Mutating a minibinder against a gluconate 2-dehydrogenase subunit 3 family protein

The target was a gluconate 2-dehydrogenase subunit 3 family protein from Myxococcota, possibly just one domain of it. Its site combined helices, strands and loops, with hydrophobic side chains lying among charged ones.

Target sequence: MKRRSFLQLAASQLAIGPVGLGVLQACTPPPPEDWRPLALRAATYFPQEDLESARVVGARFLDAVGREEAPLEAELSATLEGLRTSAPEADREVWRDRIARDFEALDTRDVGGWVFAATECHLAALVAMFELRAADLEPPA

The starting binder had 69 residues: MDERKIRSAQRILEALFPDYYPEDEVEEKFENAKNDEELFEVVKEVLEEIVDEEEAEKYNDIVKKLFER

Structure prediction before any mutation:
Amino acid sequence: MKRRSFLQLAASQLAIGPVGLGVLQACTPPPPEDWRPLALRAATYFPQEDLESARVVGARFLDAVGREEAPLEAELSATLEGLRTSAPEADREVWRDRIARDFEALDTRDVGGWVFAATECHLAALVAMFELRAADLEPPA
Amino acid sequence: MDERKIRSAQRILEALFPDYYPEDEVEEKFENAKNDEELFEVVKEVLEEIVDEEEAEKYNDIVKKLFER
Repeated sequence: MKRRSFLQLAASQLAIGPVGLGVLQACTPPPPEDWRPLALRAATYFPQEDLESARVVGARFLDAVGREEAPLEAELSATLEGLRTSAPEADREVWRDRIARDFEALDTRDVGGWVFAATECHLAALVAMFELRAADLEPPA
Repeated sequence: MDERKIRSAQRILEALFPDYYPEDEVEEKFENAKNDEELFEVVKEVLEEIVDEEEAEKYNDIVKKLFER
């Protein structure tokens, strides 16, 4: 499998371009501990080979939110609620549909010149907040 | 031409229409788009293969607006 995903392409450019890497950690307060189970659910949306890329994209999105001093909980609110209420066995299909609706509604974010659905950014942000890797995940039941 | 815009447009179409699998000829047209006008012509061509002309115009406008904001 040699085709890189959109997420991998975006992350590779975001990691090596004119990136303000040094400010990411200084701008972000610790996330609420009760978001960790939701972040683990969010991570299952991404293929294992995309998790590092999700962390890169998510970190850049979080930096942008922090620089604008926007309320992070308000930004993530609908996605967090969806993670609390969604059925685990249908997660990828549910999130794929929500992402399509985001694009239809023009609910997108620009991350370093790459256009993402708002929900994509939210899921990636949760992965980045908890620095989740494949070893942190269990297959959904 | 900005590769990020090309890839974003391709991804948006894949997200909207997950069962669509483009022909090699179409992929080449995306890669060879020189400017926004050519890119959105390719986007419209793809949409017209998936939905009727009225829907294709609707989605083409959505894609254009995603890059205008």

The structures and binding effects described here, however plausible, were computed rather than measured.

The binder's first helix lay against target F6, F103 and the G112 to V115 stretch, while its fourth met target E104, L106, T108 and V115. Each mutant was made from the running best, initially the starting design, and compared with it.

When it came to V63I, predicted binding stayed about where it was. Neither valine nor isoleucine at this fourth-helix position kept steady contact with the target. Binder P18 picked up target R96, to no evident benefit, and the mutation was not kept.

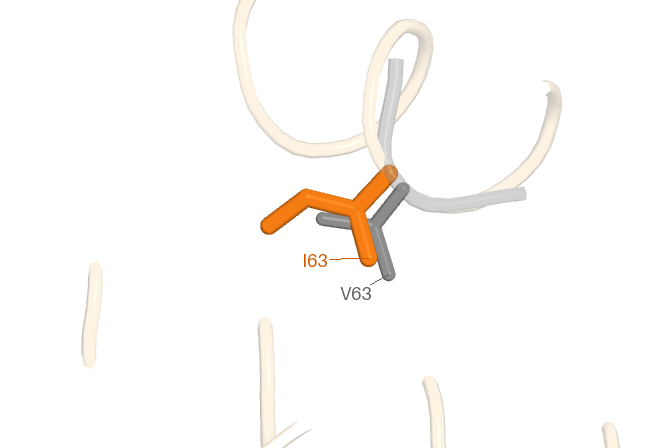
Binder mutation V63I, with no target residue near enough to draw; close-ups show the old side chain gray, the new one orange and target residues blue. Dashes in these pictures mark polar contacts in a single prediction; the description keeps to bonds found in a majority of the models.

With R69K installed, the binder was modelled as roughly equivalent. The terminal arginine had grazed target L106, and lysine grazed target T108 instead. Trading one flexible, positive side chain for another probably mattered little at so loose a contact, and arginine stayed.

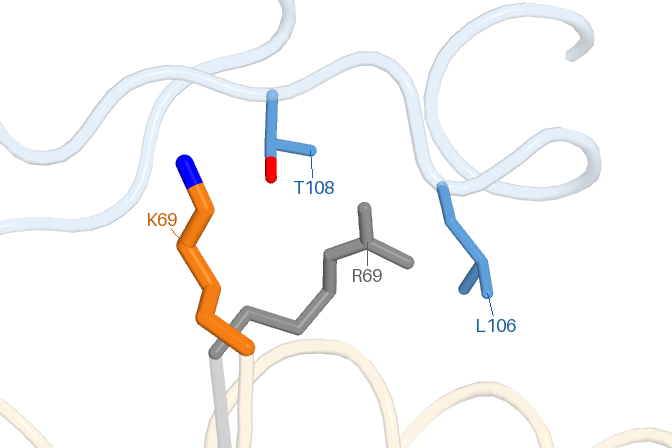
Binder mutation R69K beside target L106 and T108.

Following R4E and L16Y, the binder was predicted to bind far more weakly. In the first helix, binder R4 had rested on target Q13, G113 and W114 and hydrogen-bonded to the G112 backbone, while binder L16 had met target E104. The mutant could not be docked with confidence, so there were no new contacts to interpret. Charge reversal or the bulkier tyrosine could have been responsible, and both were dropped.

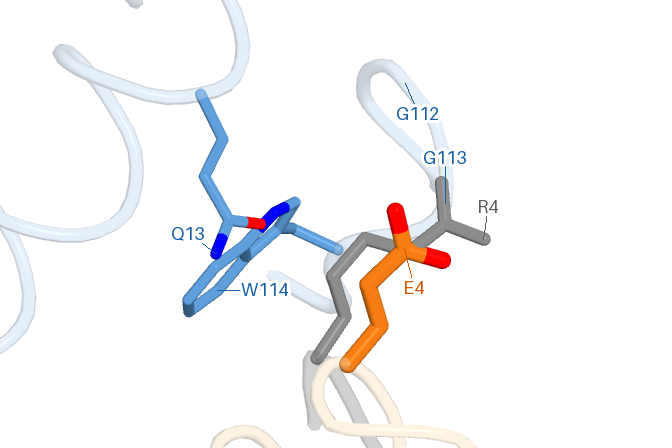
Binder mutation R4E with target Q13, G112, G113 and W114.

Applied together, I62V and K65G were predicted to be detrimental. Binder I62 and K65 had leaned on target E104 and L106 respectively, whereas their shorter replacements only brushed the surface. Lost packing may explain this, and glycine may also have loosened the fourth helix. Neither was kept.

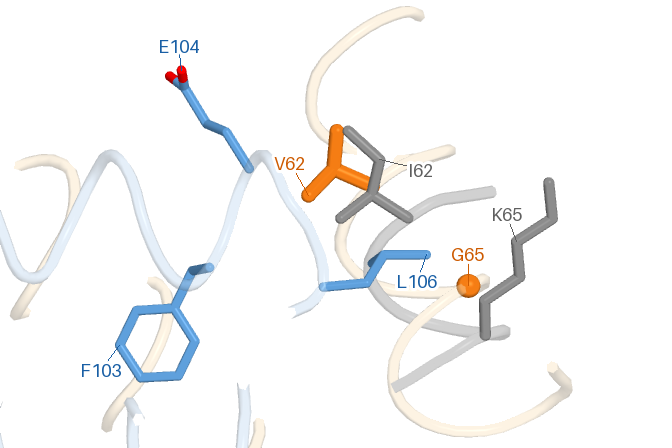
Binder mutations I62V and K65G near target F103, E104 and L106.

As for R4E paired with I62L, computed binding was essentially unchanged. Glutamate still lay against target G113 and W114 but lost Q13 and the G112 hydrogen bond. Leucine reached target L106 as well as E104, and binder Q10 and R11 gained contacts. The pair was not adopted, but it cast suspicion on L16Y for the earlier loss, unless I62L was compensating here.

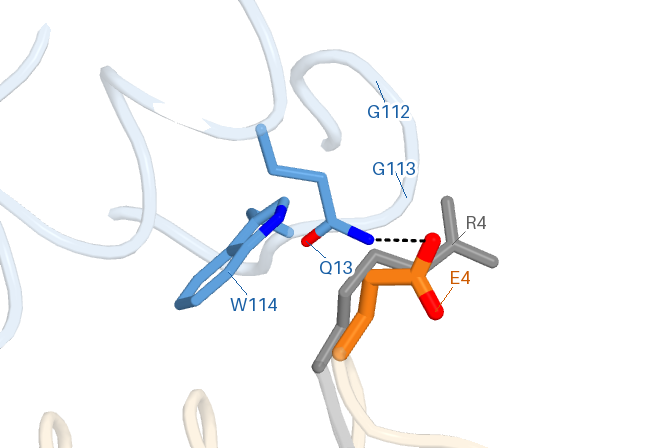
Binder mutation R4E shown against target Q13, G112, G113 and W114.

With I12T in place, the prediction was for a comparable binder. Threonine sat against target F103 as isoleucine had, and binder L16 now reached that ring too. A smaller branched side chain apparently sufficed, but offered no reason to replace isoleucine.

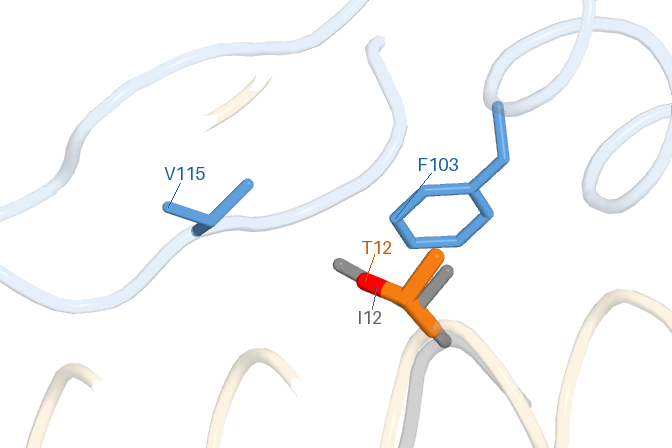
Binder mutation I12T with target F103 and V115.

After L66I, the binder was expected to bind far more strongly. Leucine in the fourth helix had contacted target L106 and T108; isoleucine kept both and added F103. The two residues are equally large and hydrophobic, so I suspect that branching nearer the backbone fitted this patch more snugly. This mutant became the running best.

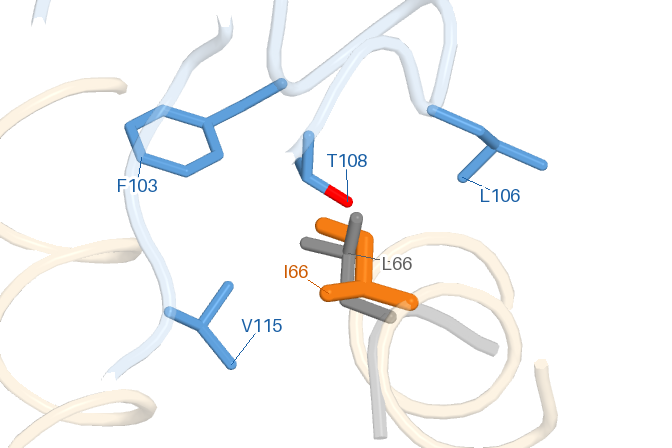
Binder mutation L66I among target F103, L106, T108 and V115.

Introduced together, R11H and E54D were predicted to be beneficial. Binder R11 had touched target F6 and formed a salt bridge with E120. Histidine kept F6, hydrogen-bonded to E120 and also reached F103, plausibly because a compact polar ring can serve aromatic and acidic neighbours at once. Binder position 54 made no steady target contact before or after, so histidine was the likelier contributor, though it was not tested alone. Both mutations joined I66 in the running best.

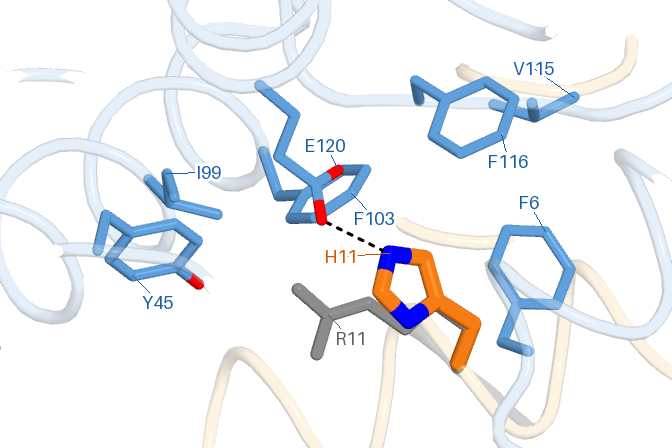
Binder mutation R11H with target F6, Y45, I99, F103, V115, F116 and E120.

Turning to R7Y and A15Q, predicted binding held about level. Tyrosine kept the arginine's contacts with target F6, L9 and W114 while removing a positive charge near target R3. Glutamine added target I99 to the alanine's contact with F103. Binder H11 lost its packing against target E120, however, perhaps offsetting any gain, and the pair was left behind.

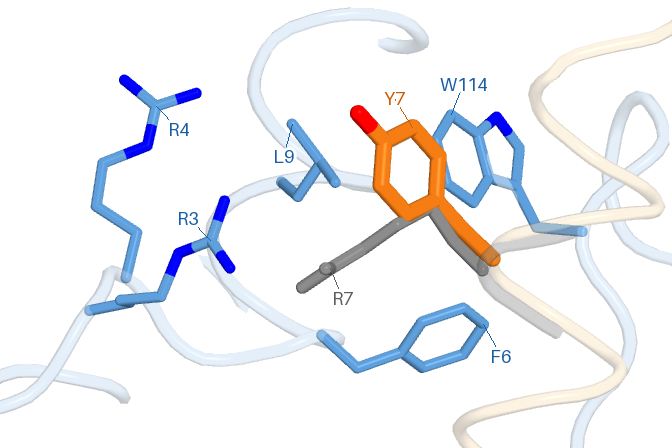
Binder mutation R7Y beside target R3, R4, F6, L9 and W114.

With R4V and I66P installed, the binder was modelled as inferior. Valine stayed on target G113 and W114 but could not make the side-chain hydrogen bond to G112. Proline gave up target F103, L106 and T108 for V115 alone, and binder R69 lost a hydrogen bond it had been making to the target L106 backbone. Proline disrupts helices, which made it the stronger suspect. Both mutations were discarded.

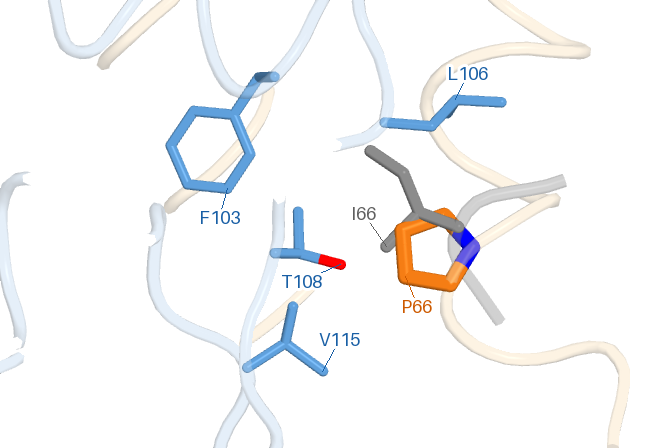
Binder mutation I66P with target F103, L106, T108 and V115.

Following R4H and I66K, computed binding was far weaker. Histidine moved the hydrogen bond from the backbone of target G112 to that of G113. Lysine contacted target L106, T108 and V115 but not F103, and its charge probably suited this largely hydrophobic patch poorly. The two effects could not be separated, and the running best stood.

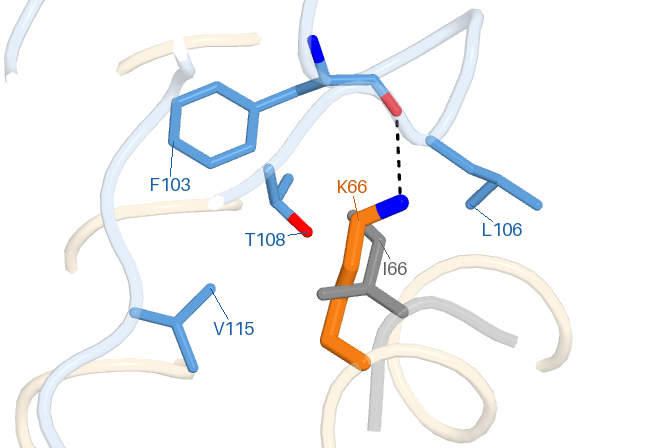
Binder mutation I66K among target F103, L106, T108 and V115.

Applied to the running best, L16A and I66E were predicted to be severely detrimental. Binder L16 had by now covered target A100, F103 and E104, whereas alanine scarcely reached A100. Glutamate hydrogen-bonded to target T108 but lost F103, and the bond between binder Y59 and target E104 disappeared. The new polar contact apparently could not repay the lost packing, so neither mutation was retained.

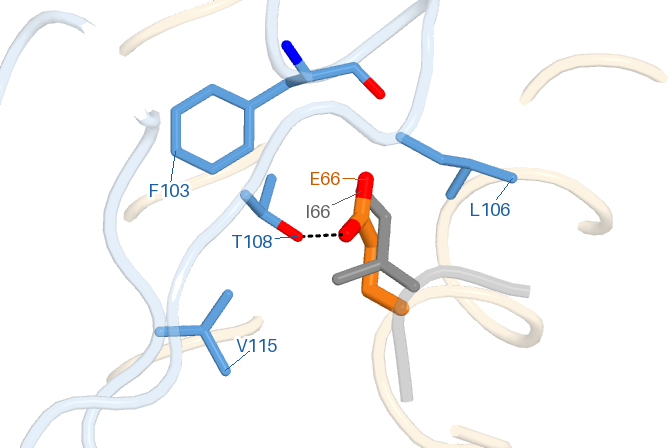
Binder mutation I66E near target F103, L106, T108 and V115.

When it came to H11R and I66L, predicted binding got much worse. These reversions left only D54 different from the start, suggesting that it did little by itself. Arginine restored the salt bridge to target E120 but lost F103, and binder E27 lost a salt bridge to target R3. Leucine this time touched the same residues as isoleucine, F103 included, so merely reaching that ring could not explain isoleucine's earlier advantage. H11 and I66 stayed.

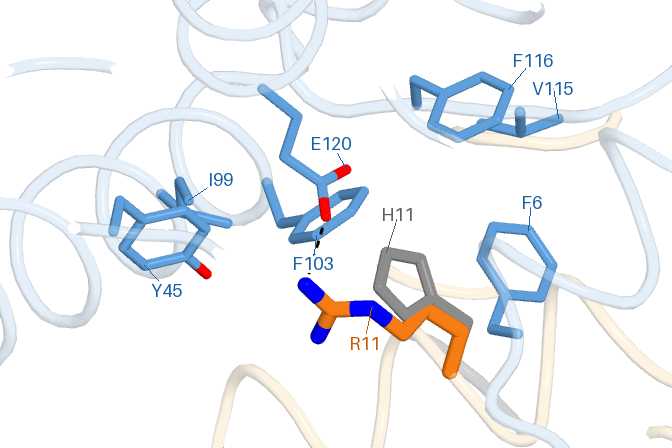
Binder mutation H11R with target F6, Y45, I99, F103, V115, F116 and E120.

With H11Q and I66S in place, the model gave a much poorer binder. Glutamine held on to target F6 but neither F103 nor E120, and serine only skimmed target L106, T108 and V115. Both helices had thus given up contacts around target F103, which probably accounted for the drop. The pair was rejected.

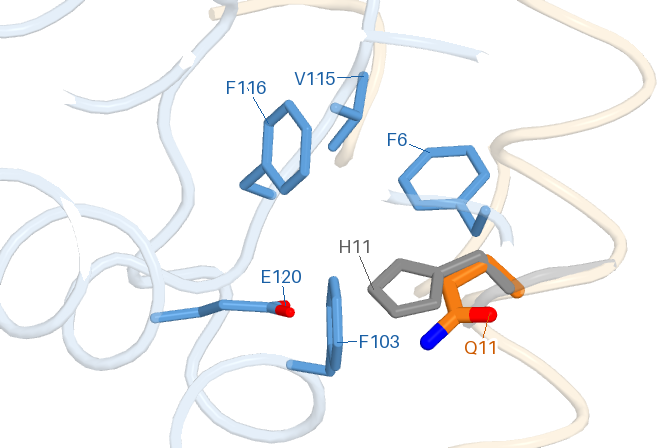
Binder mutation H11Q beside target F6, F103, V115, F116 and E120.

After I12G and F67I, the binder was expected to bind more weakly. Glycine, unlike the earlier threonine, left almost nothing against target F103, and isoleucine lost the phenylalanine's contact with target V115. Binder I66 also shifted from target L106 and T108 toward V115, hinting that its neighbours helped seat it. Neither mutation was carried forward.

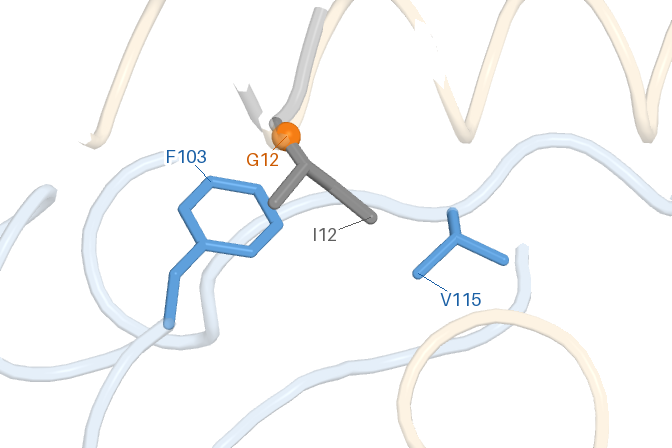
Binder mutation I12G with target F103 and V115.

On its own, S8D was predicted to be detrimental. Aspartate preserved the serine's packing and backbone hydrogen bond with target V115 but lost F6. Binder H11 also stopped packing against target E120, and binder F67 left V115. A larger, charged group seemed a poor fit for this spot, and serine stayed.

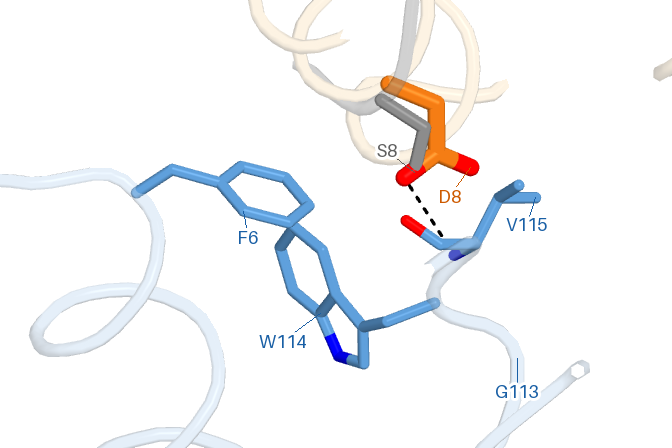
Binder mutation S8D among target F6, G113, W114 and V115.

The best design overall carried R11H, E54D and L66I. It had a confidently modelled interface and was predicted to bind far better than the start.

Final sequence: MDERKIRSAQHILEALFPDYYPEDEVEEKFENAKNDEELFEVVKEVLEEIVDEDEAEKYNDIVKKIFER

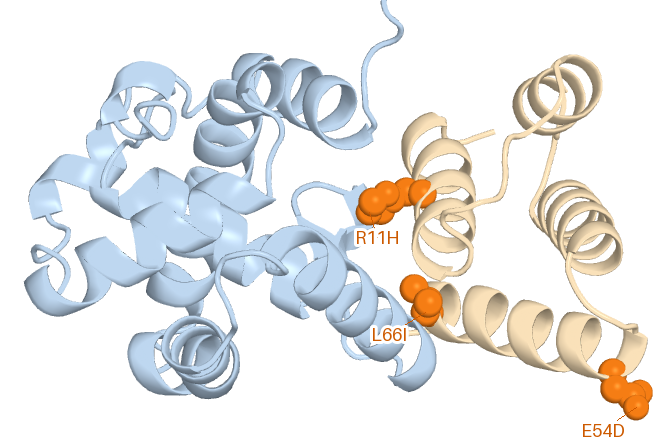
The final complex, with the target pale blue, the binder pale orange and side chains differing from the start as orange spheres.

For this target, the predictions favored close, uncharged packing around its F103, L106 and T108, most clearly from isoleucine at binder position 66. They also favored histidine at binder position 11, spanning target F6, F103 and E120, and a small serine at binder position 8 against the target V115 backbone. Binder L16, I62, K65 and F67 looked worth keeping for their packing, although each was changed only in a pair. Binder position 12 accepted isoleucine or threonine, and positions 4, 7, 15, 63 and 69 showed some latitude. The changes to avoid were aspartate at binder position 8 and, on the evidence of paired mutations, charge, proline or serine at 66, glycine in the contacting helices, and tyrosine or alanine at 16.